The starting design is a 64-residue minibinder directed against a single-stranded DNA-binding protein from Acidovorax.

Target: MSAPAWGMPMFDVLLSGRLRGGAQLRTASNGSPFATFRLAAASKTGESLLCSCVSFSQSVIDVVKELGDGDSLAVSGEAAISTWHGQDGVARLGLDVTAYAVLSAYHVGRKRAPAATAASRAGAQQ

Starting design: QSAMEVAFELLKKFLPEVSDEDIEKFLKKLEKILKKREKQRKEFEYFPNDEGFVMIFPYKEKKQ

Predicted structure:
């Protein structure tokens, strides 16, 4: 027997791109908070690859809720190939991603105390 | 060049304001998950453009 019984192939990805629109904060029917967000990432053909992301991870939710359209971020997660339709009705390929971690310059939270301590003395002579 | 080294360089390029330490912590999480799925193969693909990248870690193929 063949092994084509795989429903949807899953794979791990690391991707980076720009947020398309803002994240949407949602509540599942059982009360669990989650976020959905879309990311435009690179494709081999030169078109953007639309990555439709979902996460129930609070650390991901906390990051994406502060981001907006056009903000850059990286996402690691598990993905499957999907299809979507544009306004022209044409089916296009994309990725459905369950995100387990994200990385953003603004949210790293580990942003060190900047040179702000030095800046408070910026008027001082050398 | 290992997959984690490539991932690090891509993240530095596209998220230049993020510290090396934060990138490494982020990638340790990814590496842990890949090890759980027995994806220690050196095979990976990535596709950068001007705005970002996609890096794919295919499952190890079993011949049948």
């Amino acid at each position: 027997m063949s092994a084509p019984a795989w429903g949807m192939p899953m794979f791990d990805v690391l991707l980076s791109g720009r947020l398309r629109g803002g994240a949407q904060l949602r509540t599942a029917s059982n009360g669990s908070p989650f976020a959905t967000f879309r990311l435009a990432a690179a494709s081999k053909t030169g078109e953007s690859l639309l990555c439709s992301c979902v996460s129930f991870s609070q650390s991901v939710i906390d990051v994406v809720k502060e981001l907006g359209d056009g903000d850059s971020l990286a996402v690691s997660g598990e993905a499957a190939i999907s299809t979507w339709h544009g306004q022209d009705g044409v089916a296009r390929l994309g990725l459905d991603v369950t995100a387990y971690a994200v990385l953003s310059a603004y949210h790293v939270g580990r942003k060190r105390a900047p040179a702000a301590t030095a800046a408070s003395r910026a008027g001082a002579q050398q | 060049q290992s997959a984690m080294e490539v991932a690090f360089e891509l993240l530095k390029k596209f998220l230049p304001e993020v510290s090396d330490e934060d990138i490494e912590k982020f990638l340790k999480k990814l590496e842990k998950i890949l090890k759980k799925r027995e994806k220690q193969r050196k095979e990976f693909e990535y596709f950068p453009n001007d705005e970002g990248f996609v890096m794919i870690f295919p499952y190890k193929e079993k011949k049948q």

The binder's second strand pairs with a target strand, with F53, M55 and F57 making backbone hydrogen bonds to target S16, L14 and D12, respectively. On the binder's second helix, F26 covers a largely nonpolar patch of the target that includes L14, A74, V75 and A101 to L103, while R37 forms salt bridges with target D12 and E78. Binder L15 and V18, in the loop between the helices, lie against target L103. All structures and binding effects described here are computed predictions, not measurements.

The starting design is the first working design, the best so far. Each mutant is made from the working design and compared with it.

## Mutant 1

With L30I, F47Y, F57L and Q64R, predicted binding is essentially unchanged. Binder L57 keeps the backbone bond to target D12 and also reaches V13 and L14, suggesting that an aromatic ring is not required here. Binder I30 trades target L14 and Y100 for S76, Y47 stays against target K44, and position 64 remains unengaged. The edits are not kept.

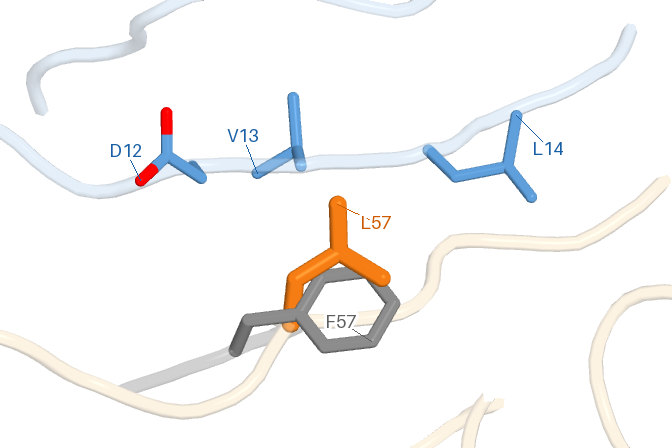
F57L beside target D12, V13 and L14, with the old side chain gray, the new one orange and target residues blue. The close-ups each come from a single predicted structure, whose polar contacts are dashed; the discussion ignores those that don't recur across predictions.

## Mutant 2

The mutant carrying V18I, D22M, F26N and F53S is predicted to bind much more weakly. Binder N26 hydrogen-bonds to the backbone of target V102 and touches L103, but leaves most of the patch that phenylalanine covered. Binder S53 gives up target L14 and L15, and M22 loses target V108, while I18 adds target S104. The loss of nonpolar surface at both phenylalanines probably outweighs the new hydrogen bonding.

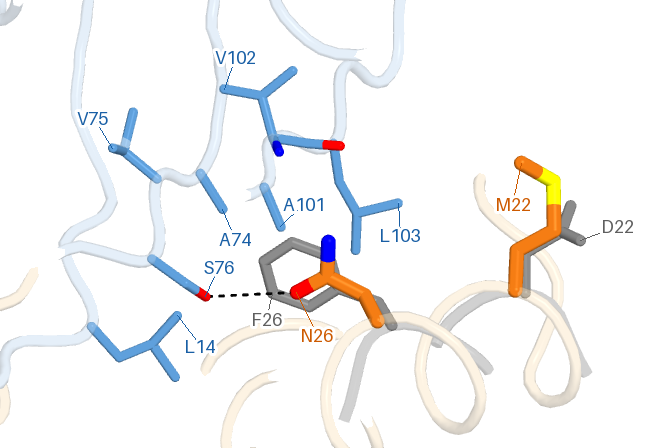
F26N and D22M with target L14, A74 to S76 and A101 to L103.

## Mutant 3

F57K and Q64I are expected to hurt badly. The binder cannot be placed reliably, so the new contacts are unknown. Since binder Q64 had no lasting contact, the likelier cause is the charge introduced at 57, within the paired strand, even though target D12 is nearby.

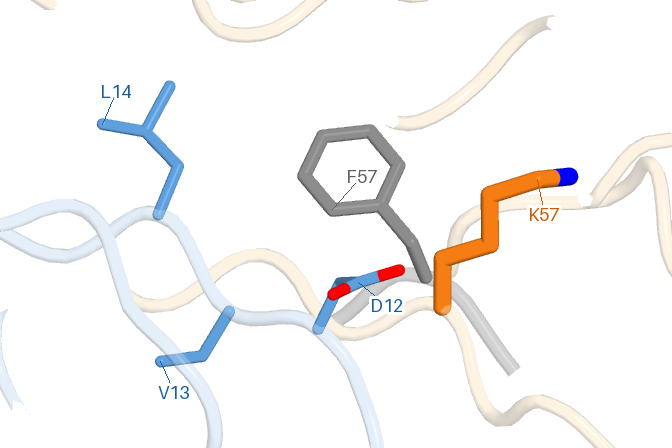
F57K with target D12, V13 and L14.

## Mutant 4

For D22S and F53W, the predicted effect is negative. Binder W53 retains target L14 and S16 but loses L15, while S22 leaves target V108 and only grazes L103. The larger ring may fit less well than phenylalanine, though either edit could be responsible.

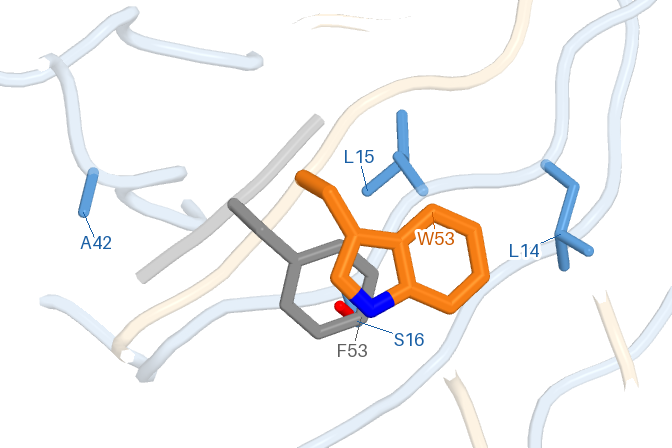
F53W with target L14, L15, S16 and A42.

## Mutant 5

V18L, L34F, N49Y and F53N greatly reduce predicted binding, and no dependable complex emerges. The original residues all touched the target: binder V18 at L103 and A105, L34 at D12, N49 at A42, and F53 along L14 to S16. Losing the ring at 53 may contribute, as may crowding from the three larger side chains.

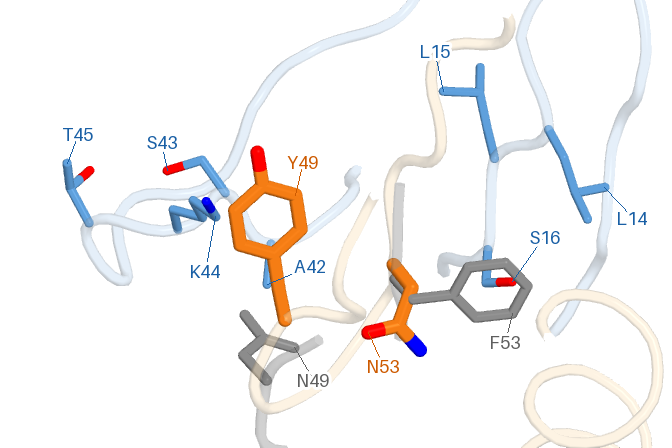
F53N and N49Y with target L14 to S16 and A42 to T45.

## Mutant 6

Combining K25W, R37H, F53D and F57Y has a strongly negative predicted effect, again leaving the binder's position uncertain. Binder K25 was not a steady contact, but the other edits alter interface residues. Histidine is shorter than arginine and mostly neutral, making it a poor partner for target D12 and E78, and aspartate at 53 would bring a charge near target leucines. The individual costs cannot be separated.

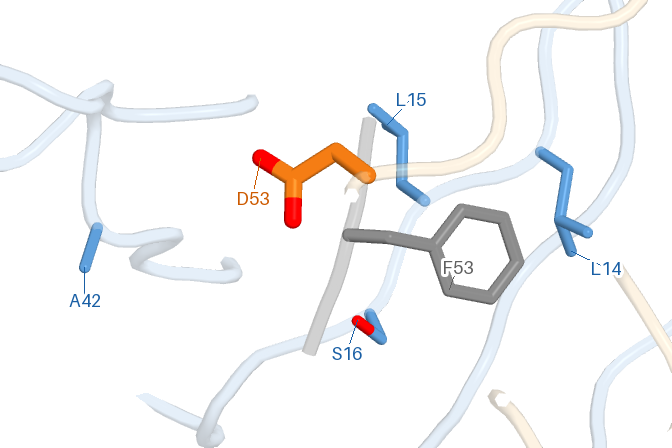
F53D with target L14, L15, S16 and A42.

## Mutant 7

I33G and I56S leave predicted binding about the same. Binder G33 no longer reaches target Y100, but R37 now rests against that ring, perhaps compensating. Binder S56 still touches target F11. Neither isoleucine appears essential, and the working design stays as it is.

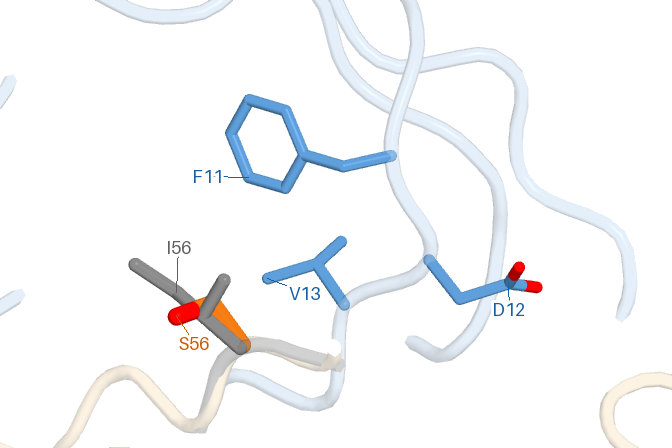
I56S with target F11, D12 and V13.

## Mutant 8

Predicted binding is effectively unchanged by E21D and K39H, which are set aside. Neither original residue, both on the binder's second helix, contacted the target steadily. Binder D21 remains free, while H39 gains a hydrogen bond to target D12. That bond may add little because an exposed carboxylate is already well satisfied by water.

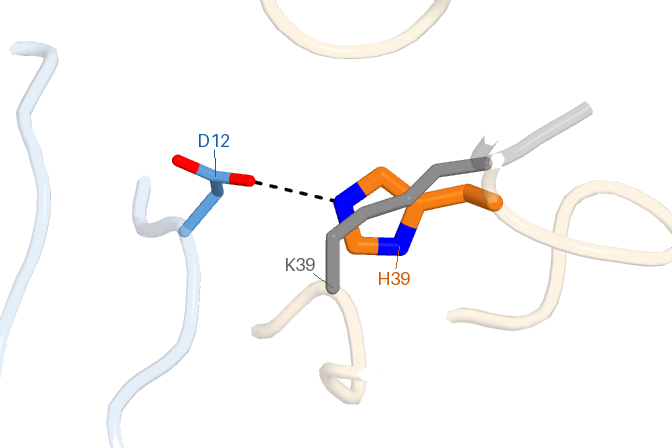
K39H with target D12.

## Mutant 9

With E21L, D22E, I33V and F53Y, the binder is predicted to bind more weakly. Binder Y53 keeps target L14 and S16 but, like tryptophan, loses L15. Binder E22 has only a faint contact with target V108, V33 preserves the contact with target Y100, and L21 stays clear. Suspicion falls on positions 22 and 53, although the contact changes are modest.

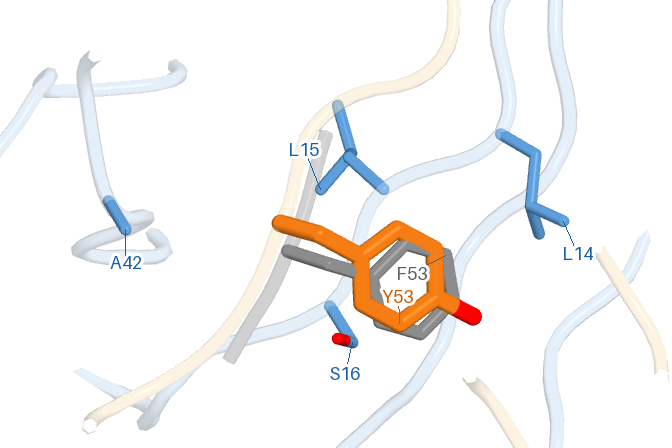
F53Y with target L14, L15, S16 and A42.

## Mutant 10

Predicted binding is reduced by F14Y, L15I, I33T and F53Q. Binder Y14 settles against target S16 and G17, I15 shifts from target S72 and L103 to L73 and A74, and T33 stays on target Y100. Binder Q53 hydrogen-bonds to target S16 but abandons L14 and L15, a loss that the gains apparently fail to offset.

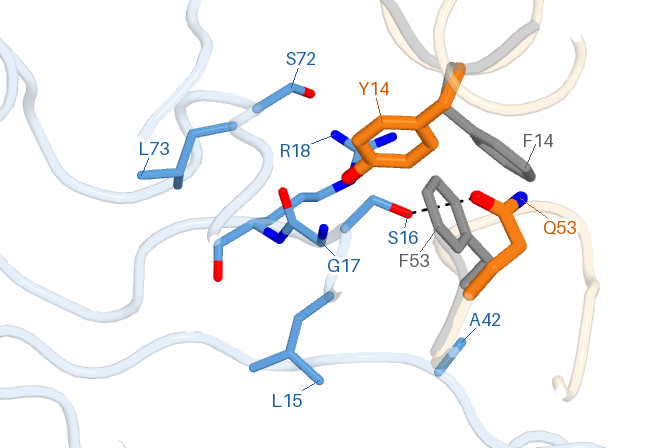
F53Q and F14Y with target L15 to R18, A42, S72 and L73.

## Mutant 11

The predicted effect of E21Q and D22W is neutral, so neither is retained. Binder Q21 remains out of contact, W22 meets target V108 as aspartate did, and binder E17 picks up target A105. Such different side chains being tolerated at 22 suggests that this edge of the interface is permissive.

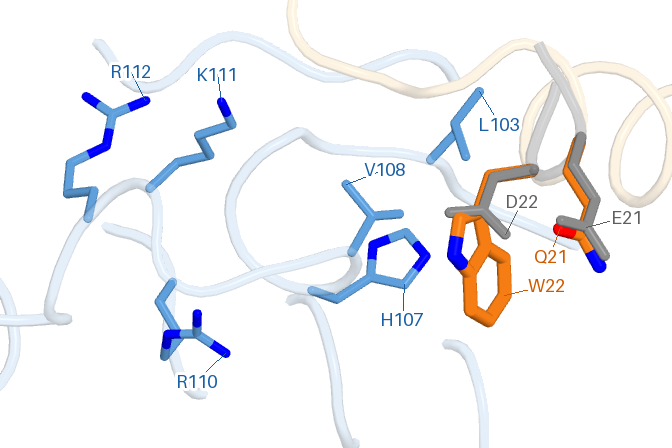
D22W and E21Q with target L103, H107, V108 and R110 to R112.

## Mutant 12

K25E and F26L are expected to make little difference and are not carried forward. Binder position 25 remains unengaged. Binder L26 loses target L14, A74 and V75 but holds S76 and A101 to L103. Set beside the asparagine of mutant 2, this suggests that nonpolar character matters more here than the ring itself.

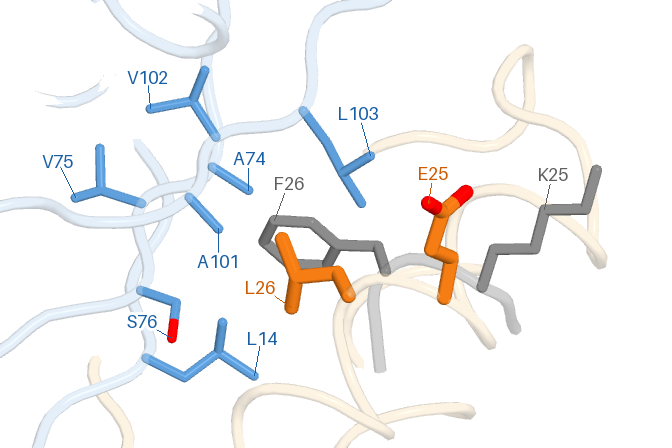
F26L and K25E with target L14, A74 to S76 and A101 to L103.

## Mutant 13

D22R, I33V, M55L and F57E cause a large reduction in predicted binding, with no trustworthy arrangement of the two chains. Binder M55 and F57 had paired with target L14 and D12, and glutamate at 57 could repel that aspartate. Since lysine and tyrosine at 57 also accompanied large predicted losses, polarity in general may be unwelcome, although no mutant isolates it.

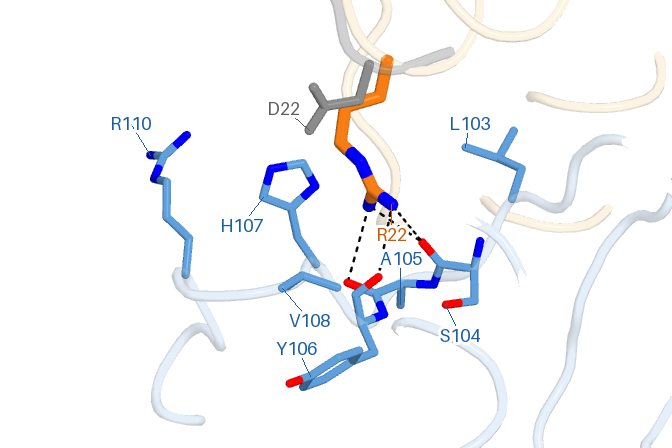
D22R with target L103 to V108 and R110.

## Mutant 14

V18S and F53S are expected to hurt. Binder S18 merely brushes target L103 and A105, where valine sat firmly. Binder S53 keeps the backbone pairing and adds hydrogen bonding to target S16, but loses L14 and L15. Both edits remove nonpolar contact, which probably explains the outcome.

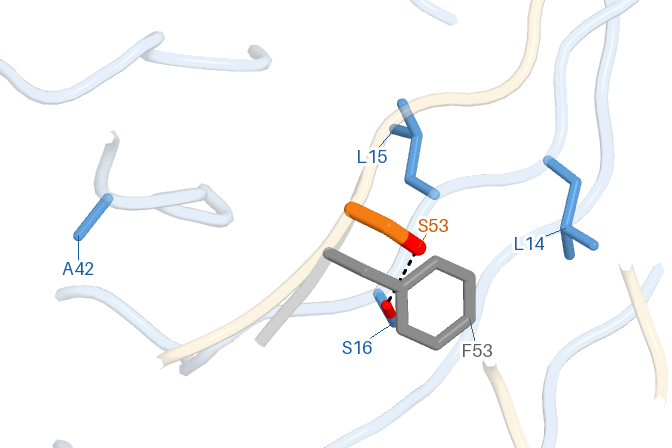
F53S with target L14, L15, S16 and A42.

## Mutant 15

L15Y, I33V, V54T and P58W give a mutant that is predicted to bind more tightly. Binder Y15 leaves target L103, lies against S16 and S72 to A74, and hydrogen-bonds to S16 and the backbone of L73 and A74. Binder T54, where valine made only glancing contacts, rests on target L15 and bonds to the backbone of A42. Both plausibly succeed by combining packing with a well-placed hydroxyl.

Binder V33 keeps target Y100, and W58 has no steady contact, though removing proline may favor the strand. Binder E45 also gains a salt bridge with target K44. Credit cannot be divided among the four edits, and all enter the new working design.

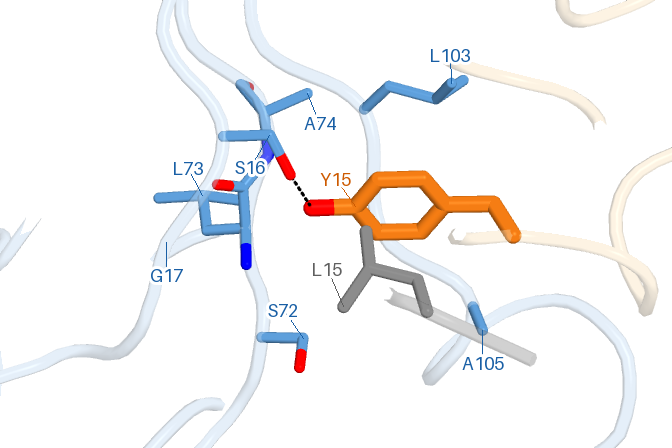
L15Y with target S16, G17, S72 to A74, L103 and A105.

## Mutant 16

Adding E24K and E43K improves predicted binding, and both are kept. Neither binder position, on the second helix and first strand respectively, contacts the target steadily before or after. Elsewhere, binder K29 gains target Y100 and W58 gains target F11, while binder L11 loses target L103 and Y15 loses packing against target S72 and L73. These shifts do not clearly explain the result; altered charge or conformation may contribute.

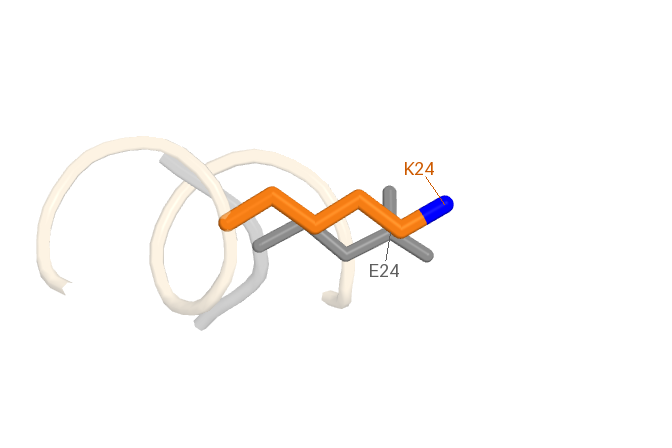
E24K, with no target residue close enough to be drawn.

## The final design

Mutant 16 is the best design overall, carrying L15Y, E24K, I33V, E43K, V54T and P58W. Its interface is modelled with confidence, and it is predicted to bind much more tightly than the starting design.

Final design: QSAMEVAFELLKKFYPEVSDEDIKKFLKKLEKVLKKREKQRKKFEYFPNDEGFTMIFWYKEKKQ

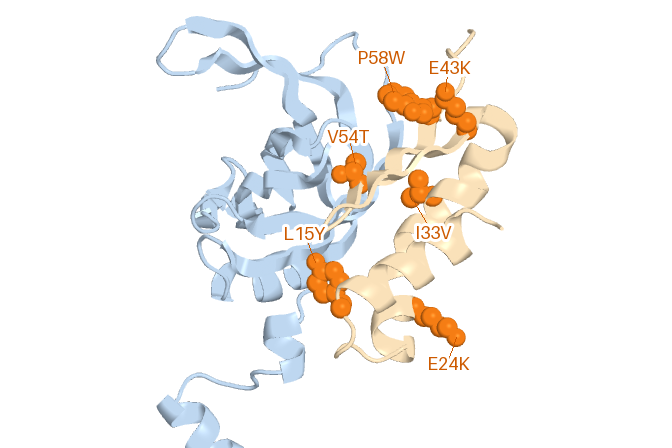
The final complex, with the target pale blue, the binder pale orange and side chains that differ from the start as orange spheres.

The predictions favor a binder strand paired with target D12, L14 and S16, carrying phenylalanine at 53 and a nonpolar residue, phenylalanine or leucine, at 57. They also favor phenylalanine or leucine at binder 26 over the patch around target A101 to L103, and a nonpolar residue at binder 18 against target L103 and A105. The favored polar contacts come from binder Y15 and T54, which reach the target backbone while also packing, and from R37, which bridges target D12 and E78. Lysines at binder 24 and 43 are favored as a pair, for unclear reasons.

The predictions argue against polar or charged residues at binder 57, against trading nonpolar contact for hydrogen bonds at 26, and against replacing F53, since every mutant that does so is predicted to bind more weakly. Because the edits always come in groups, these preferences remain inferences.